# Recognizing a BPL/LPL catalytic domain with a helical minibinder

A surface where greasy side chains lie among arginines and exposed backbone poses a chemical problem: a partner must cover the hydrocarbon without stranding polar groups away from water. The target here, a BPL/LPL catalytic domain-containing protein from Myxococcia, presents such a site, built from loops, helix and strand. All structures and binding effects described are computed predictions, and none has been measured.

Target sequence: MTRSYTIEDVEILPYSEDATMERALREQGDSFLCRVWEQPEFCIVMGKSGQLPKEIHIPNVVKDNVSVYRREGGGGTVVLAPGMLIISVAAHMRDPFSNMRYFKLIQQPIAECLQERGIANVSQKGISDLAVDGRKILGSSMRRRGTFLLYQAVLLVRAERELFATYLPHPPKEPDYREGRGHGDFTVSLEELGLRDTPAELAEHLQASIPSRMSGLLEDDLCGPEQIKWLK

Starting binder, 79 residues: MPVEDMTREQRRKAFENILLFGFDFLYDYFASEDSTEAERIAAMILLLELAIKDAEEEGNKELLEKAKKALEEARERAR

In silico complex, binder last:
């Protein structure tokens, strides 16, 4: 029984950043592209198979007029907001199957840069998270299509973490290290861990440092020009 | 790459990615320039059917159970 709001009251929009990264990579003709930016608006993004009644609190989303998007990749539903950084990698990789390793290689420079900025003990947790002392600072997802790889991560630089539970129920699937914690206990922002950089300052530092380190770690698997299979 | 062109080793690796990351992770992997959504789902179903056959031939009861569960999920999406 609904309380005046149903799934039909929520317009789900396509999440265009996936297509933007793939198009940019194709236009450059390269096999690797990394971009870092601050999320400009408060919104919710669902994974490809996400179900509204299981993954969002519909009444609150409708009442507060929160935009809801669906991305082409899998994974859980997230809140995106100013103060969060998006780290996006588009690449062509010869091996379609070594994807756990690709998560690790892509995230290693991110973790290293954060440690250089004073965030101690950043570790990789679950399938594709970065965490400090068991609390998530970055979640990510990956999409493969032919040789194409799209990695997208959300890094919590500044966040009103209590708002996550306003719009998101407990996720239907969770990594083991979450151990049933609610959104506010499971996550932490870099600001709360003592980071002095603003989101814009950190984005600039990451953009300057991580792309070359990522491509260097991936170089043995990156496609050469004749190995790229461009798909519609 | 069409599923029928995959080696047994390639199929096993693809199946393991489905188990680890879920369907949506590899959903577009089977895309081709002209593939439809229905064709992509059908390719995933074929991959899982072959994984069941592989598990039966190997006598791997745990793998067989996992492949059957994944196949049920894929078929639900096809409906």
């Amino acid at each position: 029984m609904t309380r005046s709001y149903t799934i039909e009251d929520v317009e789900i929009l396509p999440y265009s950043e996936d297509a933007t990264m793939e198009r940019a990579l194709r236009e450059q003709g390269d096999s690797f592209l990394c971009r870092v930016w601050e999320q400009p608006e408060f919104c919710i993004v669902m994974g490809k198979s996400g179900q509204l009644p299981k993954e969002i609190h519909i009444p609150n989303v409708v009442k507060d007029n929160v935009s809801v998007y669906r991305r082409e990749g899998g994974g859980g539903t997230v809140v995106l907001a100013p103060g969060m950084l998006i780290i996006s990698v588009a690449a062509h990789m010869r091996d379609p199957f070594s994807n756990m390793r690709y998560f690790k290689l892509i995230q290693q420079p991110i973790a290293e840069c954060l440690q250089e900025r004073g965030i101690a003990n950043v570790s990789q947790k679950g399938i594709s998270d970065l965490a400090v002392d068991g609390r998530k600072i970055l979640g990510s997802s990956m999409r493969r299509r032919g040789t194409f790889l799209l990695y997208q991560a959300v890094l919590l630089v500044r966040a009103e973490r209590e708002l996550f539970a306003t719009y998101l129920p407990h996720p239907p699937k969770e990594p083991d290290y979450r151990e049933g914690r609610g959104h506010g206990d499971f996550t932490v922002s870099l600001e709360e861990l003592g980071l002095r950089d603003t989101p814009a300052e950190l984005a600039e530092h990451l953009q300057a440092s991580i792309p070359s380190r990522m491509s260097g770690l991936l170089e043995d698997d990156l496609c050469g020009p004749e190995q790229i299979k461009w798909l519609k | 790459m069409p599923v029928e062109d995959m080696t047994r080793e390639q199929r096993r690796k693809a199946f393991e990615n489905i188990l680890l990351f879920g369907f949506d992770f590899l959903y577009d992997y089977f895309a081709s320039e002209d593939s439809t959504e229905a064709e992509r789902i059908a390719a995933m179903i074929l991959l899982l059917e072959l994984a069941i056959k592989d598990a039966e031939e190997e006598g791997n009861k745990e793998l067989l159970e996992k492949a059957k569960k994944a196949l049920e999920e894929a078929r639900e999406r096809a409906r």

Binder helix 1 initially lies against target Phe97, Met100 and their neighbors, while helix 2 reaches the strand bearing target Met142 to Arg145. Every mutation is in the binder. Each design is made from, and compared with, the incumbent, the best design so far.

## 1. p.Met6Tyr + p.Phe21Leu + p.Leu26Gln

Binder Met6, in a loop, grazes target Phe97. Phe21, in helix 1, rests against target Asn99, Met100, Phe103 and Ile127, while Leu26, in helix 2, has no lasting partner.

The modelled interface improves, and this design becomes the incumbent. Tyr6 and binder Met1 now lie against Phe97, Leu21 retains Met100 and Phe103, and Gln26 stays free. Binder Asn17 loses its hydrogen bond to Asn99. Better coverage of Phe97 may be responsible, though no mutation is tested alone.

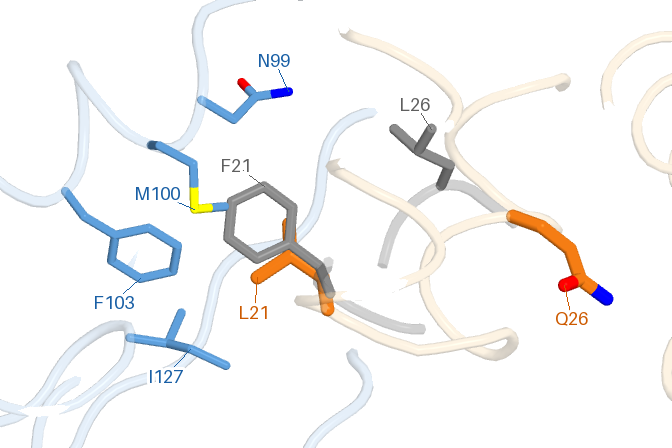
p.Phe21Leu and p.Leu26Gln with target Asn99, Met100, Phe103 and Ile127; old side chains are gray, new ones orange and target residues blue. Throughout, dashed lines are the polar contacts of just the one model drawn; the description keeps to bonds found in a majority of the models.

## 2. p.Phe30Leu + p.Leu46Glu

Neither Phe30, in binder helix 2, nor Leu46, in helix 3, holds a steady contact with the target.

The modelled interface deteriorates. The replacements make no contacts either, and although binder Phe25 gains target Arg143, a backbone hydrogen bond between binder Tyr29 and target Arg144 disappears. A charge in place of Leu46 might disturb the binder's own packing.

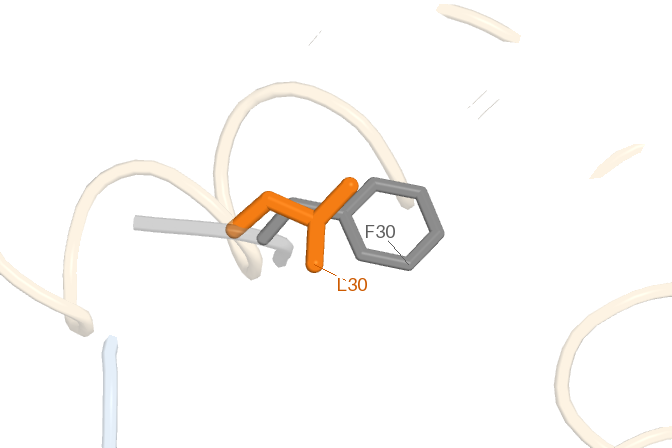
p.Phe30Leu, with no target residue near enough to draw.

## 3. p.Leu20Met + p.Asp28Ser

Leu20, in helix 1, sits against target Met100 and Ile127. Asp28, in helix 2, forms a salt bridge with target Arg143.

The modelled interface is essentially unchanged, and the incumbent stays. Met20 keeps both partners, as a similarly sized hydrophobic residue might. Ser28 touches Arg143 without pairing charges, suggesting that the salt bridge contributes little.

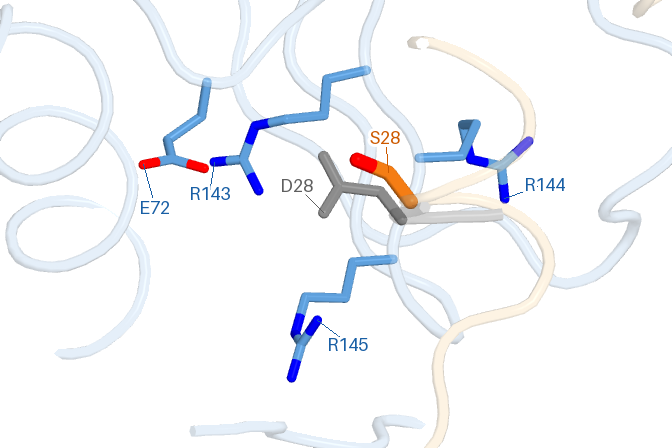
p.Asp28Ser with target Glu72, Arg143, Arg144 and Arg145.

## 4. p.Ala14Gly + p.Leu20Glu + p.Glu33Pro

In helix 1, Ala14 meets target Phe97, and Leu20 meets target Met100 and Ile127. Glu33, in a loop, brushes target Leu231.

Together these mutations make the modelled interface deteriorate. Pro33 settles against Leu231, but Gly14 loses Phe97, Glu20 loses Ile127, and binder Tyr29 gives up its backbone bond. Removing a methyl group and introducing a carboxylate both plausibly weaken the nonpolar face of helix 1.

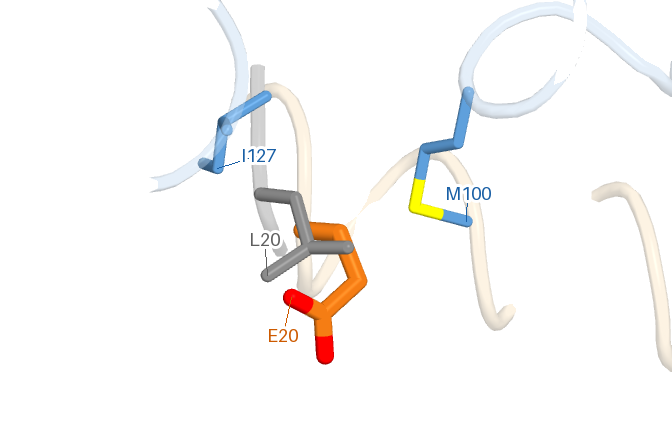
p.Leu20Glu with target Met100 and Ile127.

## 5. p.Leu21Ser + p.Arg40Asp

Binder Leu21 covers target Met100 and Phe103, whereas Arg40, in helix 3, has no stable target contact.

The modelled interface deteriorates sharply, and no reliable binding arrangement emerges. Serine is probably too small and polar to cover this hydrophobic patch, although the charge reversal at position 40 could also harm the fold.

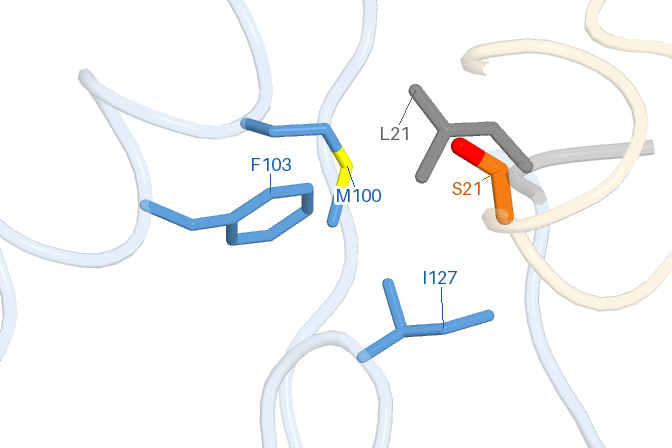
p.Leu21Ser with target Met100, Phe103 and Ile127.

## 6. p.Ala14Val + p.Phe25Leu + p.Ser32Arg

Ala14 touches target Phe97, and Phe25, in helix 2, leans on target Arg144. The loop residue Ser32 only skims target Leu231.

A large deterioration of the modelled interface follows. Val14 still meets Phe97, Leu25 moves to target Met142 and Arg143, and Arg32 finds no partner. These contacts explain little, but branched valine suits helices poorly, and an added arginine may be unwelcome near an arginine-rich strand.

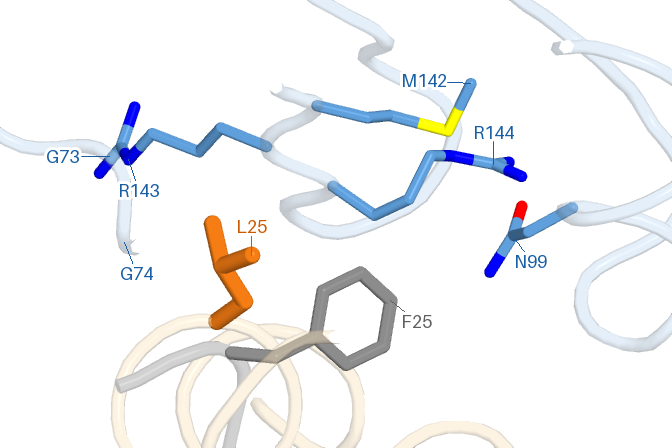
p.Phe25Leu with target Asn99, Met142, Arg143 and Arg144.

## 7. p.Gln10Phe + p.Ala14Asn + p.Asn17His

All three positions lie along helix 1 and face target Phe97. Gln10 and Ala14 rest against it, and Asn17 hydrogen-bonds to its backbone.

The modelled interface deteriorates severely, leaving no dependable placement of the binder. Enlarging all three side chains may crowd Phe97 and spoil the hydrogen bond, but their effects cannot be separated.

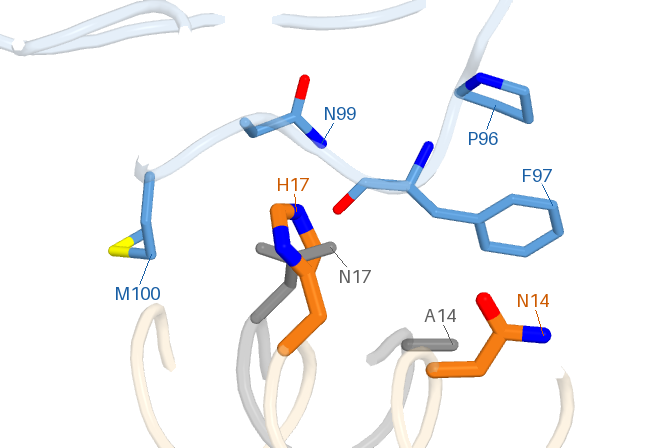
p.Asn17His and p.Ala14Asn, overlaid on the earlier pose, with target Pro96, Phe97, Asn99 and Met100.

## 8. p.Tyr6Met + p.Phe25Ile

Binder Tyr6 lies on target Phe97, and binder Phe25 on target Arg144.

Here the modelled interface deteriorates. The binder shifts, Met6 lets go of Phe97, and Ile25 only grazes target Met142, Arg143 and Arg144. Binder Tyr29 gains Phe97 but loses its backbone bond, while binder Arg77 hydrogen-bonds to target Ser49. Thinner packing at both mutated positions is a likely cause.

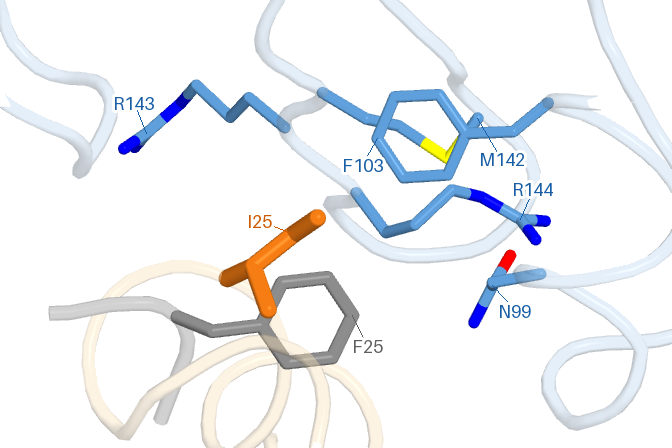
p.Phe25Ile with target Asn99, Phe103, Met142, Arg143 and Arg144.

## 9. p.Ala14Ile + p.Asp24Tyr

Ala14 adjoins target Phe97. Asp24, in helix 2, touches target Lys48, Ser49 and Gly74, hydrogen-bonding to both the side chain and backbone of Ser49.

The result is a deterioration of the modelled interface. Ile14 keeps Phe97, but the binder moves, Tyr24 retains only Lys48, and the backbone bond of binder Tyr29 breaks. A bulky ring probably cannot use the short-range polar contacts available to aspartate, and isoleucine may add crowding.

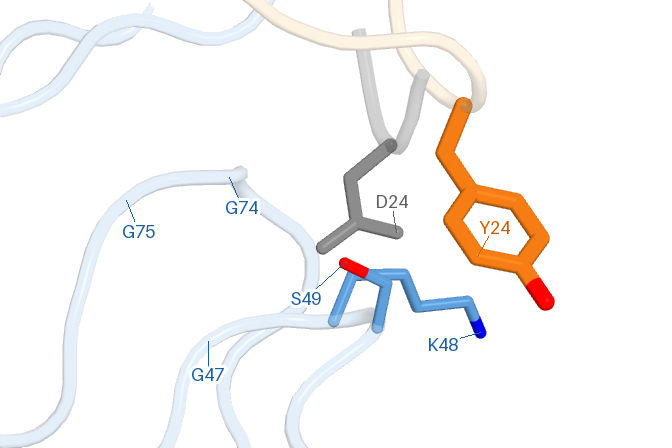
p.Asp24Tyr with target Lys48, Ser49 and Gly74.

## 10. p.Tyr29Ala + p.Phe30Leu

Tyr29, in helix 2, rests on target Pro96 and hydrogen-bonds to its backbone, besides forming a backbone-to-backbone bond with target Arg144. Neighboring Phe30 has no steady partner.

The modelled interface improves greatly, giving a new incumbent. Ala29 fits against Pro96 and Arg144, Leu30 reaches Pro96 and target Phe97, and binder Phe25 adds target Arg143. The hydrogen bonds of Tyr29 go, as does the bond from binder Asp24 to the backbone of target Ser49. Leu30 has no such contacts in design 2, where Tyr29 remains, so removing the ring plausibly lets helix 2 sit closer.

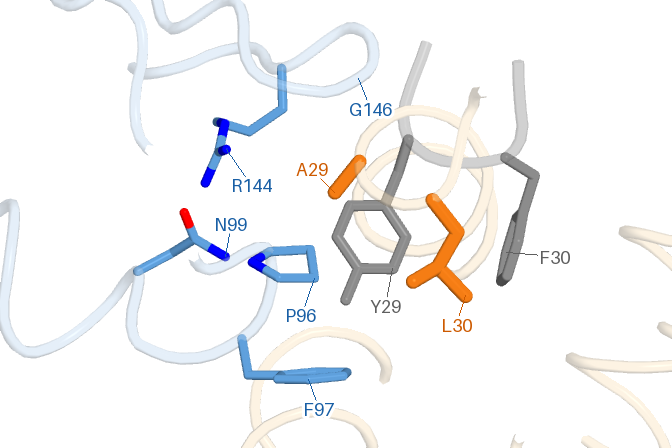
p.Tyr29Ala and p.Phe30Leu with target Pro96, Phe97, Asn99, Arg144 and Gly146.

## 11. p.Ala14Gly + p.Glu33Pro

In the new incumbent, Ala14 still touches target Phe97, and Glu33 lies against target Leu231.

The modelled interface deteriorates markedly. Both contacts vanish. Glycine offers no side chain and favors helices less than alanine, while proline may restrict the loop's approach to Leu231 in this arrangement.

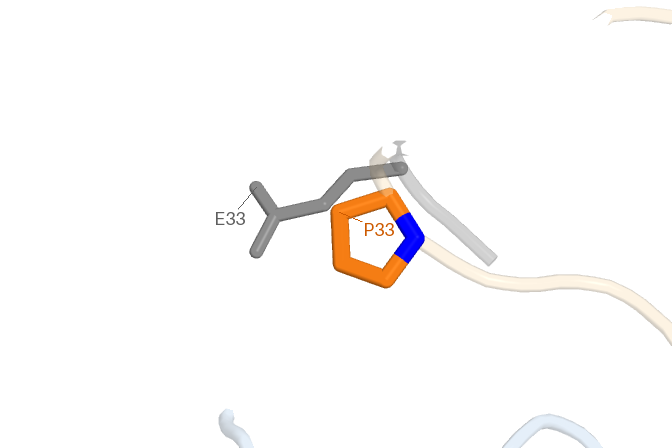
p.Glu33Pro, with the old binder overlaid on the new pose and no target residue near enough to draw.

## 12. p.Ala14Gly + p.Arg40Lys

The methyl group of binder Ala14 meets target Phe97; binder Arg40 has no persistent target partner.

The modelled interface deteriorates. Gly14 scarcely reaches Phe97, and Lys40 makes no contact. Since lysine preserves the charge, glycine is the likelier cause, consistent with designs 4 and 11.

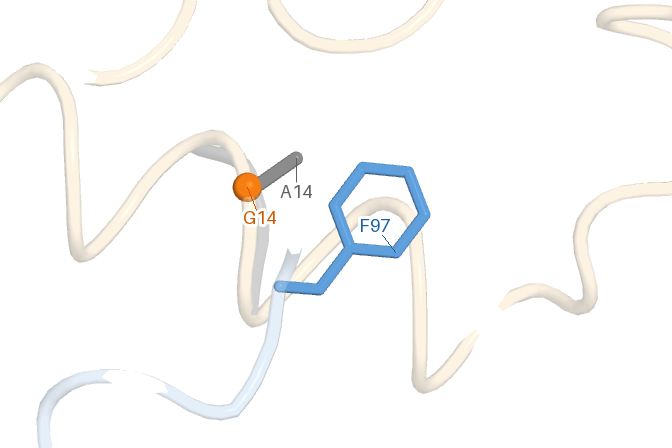
p.Ala14Gly with target Phe97.

## 13. p.Lys13Leu + p.Phe25Leu

Lys13, in helix 1, lies along target Phe97 and Ser98 and hydrogen-bonds to the latter. Phe25 spans target Asn99, Met142, Arg143 and Arg144.

The modelled interface holds about level, so the incumbent remains. Leu13 keeps only Phe97, Leu25 keeps all but Arg143, and binder Asn17 comes against Asn99. Leucine apparently supplies enough nonpolar surface at both positions, which suggests that Leu25 alone does not explain design 6.

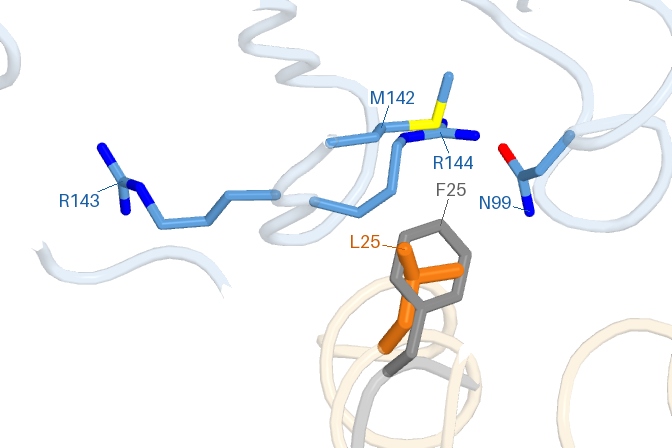
p.Phe25Leu with target Asn99, Met142, Arg143 and Arg144.

## 14. p.Lys13Tyr + p.Asn17Thr + p.Gln26Leu

Lys13 contacts target Phe97 and hydrogen-bonds to target Ser98. Asn17 bonds to the backbone of Phe97, and Gln26 now bonds to that of target Pro96.

The modelled interface deteriorates steeply. Tyr13 touches Phe97 and Ser98 without a hydrogen bond, Thr17 preserves the backbone bond, and Leu26 trades its bond for packing on Phe97. Because design 13 tolerates losing the Ser98 bond, an unsatisfied Pro96 carbonyl is a stronger suspect, though tyrosine's bulk or threonine's branching could contribute.

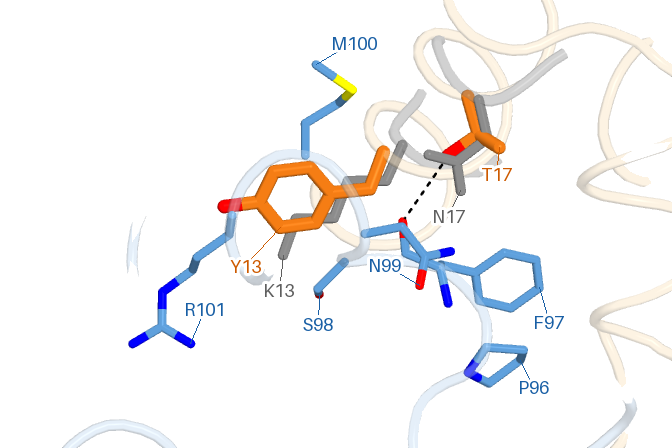
p.Lys13Tyr and p.Asn17Thr with target Pro96, Phe97, Ser98 and Asn99.

## 15. p.Glu16Met + p.Asp28Met + p.Ser32Tyr

Glu16, in helix 1, rests against target Met100. Asp28 shares a backbone-to-backbone hydrogen bond with target Gly146, and Ser32 lightly touches target Leu231.

The modelled interface deteriorates drastically, with no trustworthy pose to inspect. Larger side chains at 28 and 32 might obstruct the close approach of the two backbones, but the cause remains uncertain.

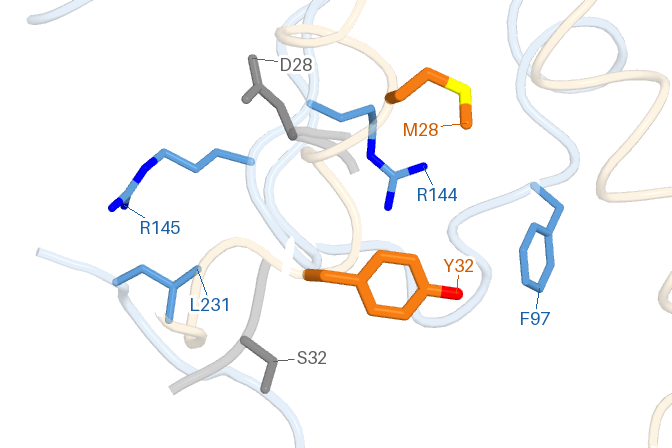
p.Asp28Met and p.Ser32Tyr, overlaid on the earlier pose, with target Phe97, Arg144, Arg145 and Leu231.

## 16. p.Gln10Pro + p.Ala29Asn + p.Leu30Gly

Gln10 lies against target Phe97. Ala29 sits between target Pro96 and Arg144, and Leu30 covers Pro96 and Phe97.

This combination makes the modelled interface deteriorate substantially. The binder shifts, Pro10 hardly meets Phe97, and positions 29 and 30 disengage. Binder Tyr6 and Leu21 lose packing too, despite new contacts from binder Asn17 and Leu20 to target Asn99. Proline and glycine may destabilize their helices, while asparagine probably fits poorly in alanine's space.

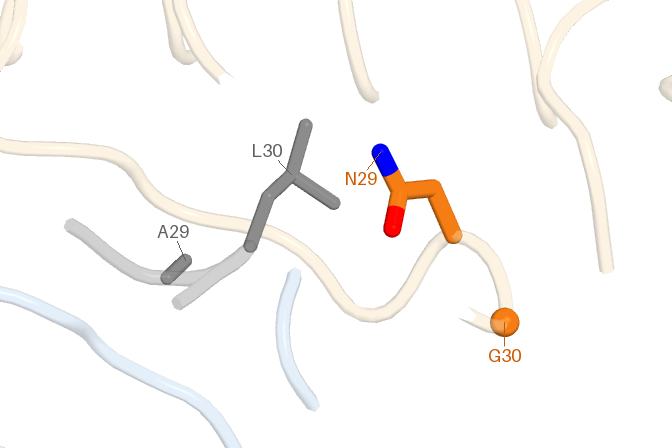
p.Ala29Asn and p.Leu30Gly, with the old binder overlaid on the new pose and no target residue near enough to draw.

## 17. p.Phe25Leu + p.Asp28Leu + p.Ala31Phe

Phe25 covers target Asn99 and Met142 through Arg144. Asp28 bonds through its backbone to target Gly146, and Ala31, in the following loop, touches target Arg145.

The modelled interface deteriorates heavily. The binder changes position, and none of the new residues keeps a steady contact. Given the tolerance of Leu25 in design 13, hydrophobic bulk at 28 or 31 is the more probable obstacle.

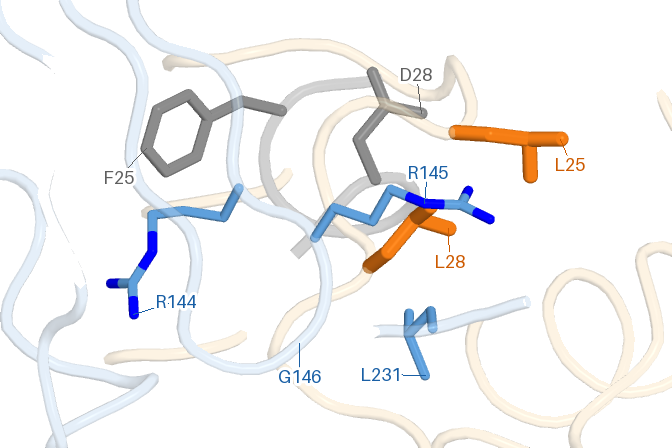
p.Phe25Leu and p.Asp28Leu, with the old binder overlaid on the new pose, beside target Arg144, Arg145, Gly146 and Leu231.

## 18. p.Phe15Leu + p.Arg77Lys

Neither Phe15, in helix 1, nor Arg77, in helix 4, maintains a target contact in the incumbent.

The modelled interface improves, and the design becomes the incumbent. Leu15 and Lys77 also lack partners, so the contacts offer no explanation; an effect within the binder's fold is possible.

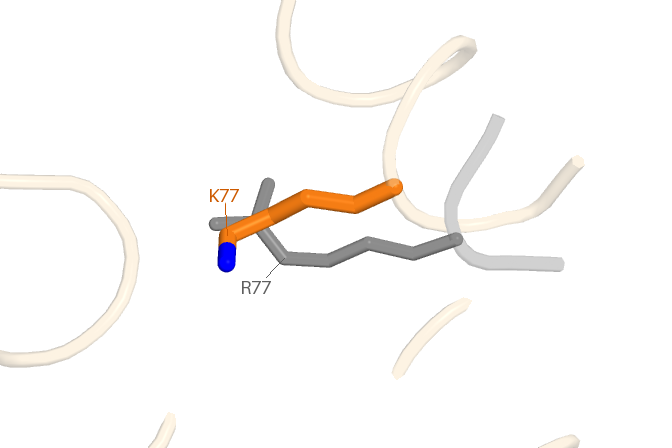
p.Arg77Lys, with no target residue near enough to draw.

## The resulting binder and what the site favors

Design 18 is the best overall, with a confidently modelled interface that is predicted to be far better than the starting one. It carries p.Met6Tyr + p.Phe15Leu + p.Phe21Leu + p.Leu26Gln + p.Tyr29Ala + p.Phe30Leu + p.Arg77Lys.

Final sequence: MPVEDYTREQRRKALENILLLGFDFQYDALASEDSTEAERIAAMILLLELAIKDAEEEGNKELLEKAKKALEEAREKAR

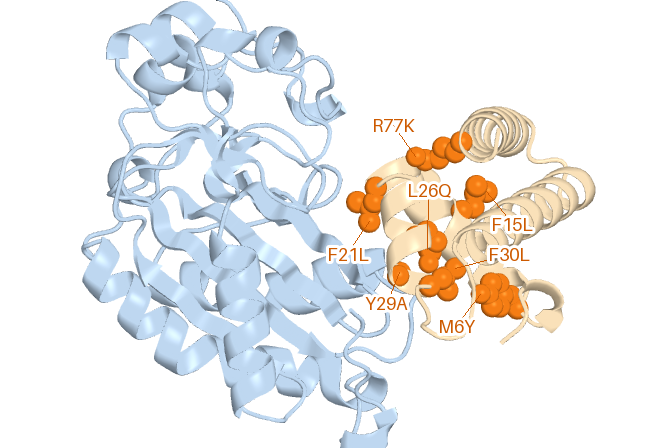
The final complex, with the target pale blue, the binder pale orange and side chains that differ from the start as orange spheres.

The predictions favor enclosing target Phe97 with binder Tyr6, Gln10, Lys13 or leucine, Ala14 and Leu30, while Asn17 and Gln26 satisfy the backbone of target Phe97 and Pro96. Target Met100, Phe103 and Ile127 appear to want medium-sized hydrophobic partners: leucine or methionine at binder position 20 and leucine at 21. Phenylalanine or leucine at 25 covers the target strand. Alanine at 29, paired with Leu30, is favored against target Pro96 and Arg144.

The predictions disfavor designs with glycine or larger residues at binder position 14, a carboxylate at 20, serine at 21, or bulky hydrophobic groups at 28, 31 and 32. Proline and glycine in the contacting helices also appear costly, although all these warnings come from combined mutations. Overall, the models favor compact packing, with polar groups placed to meet the target's exposed backbone.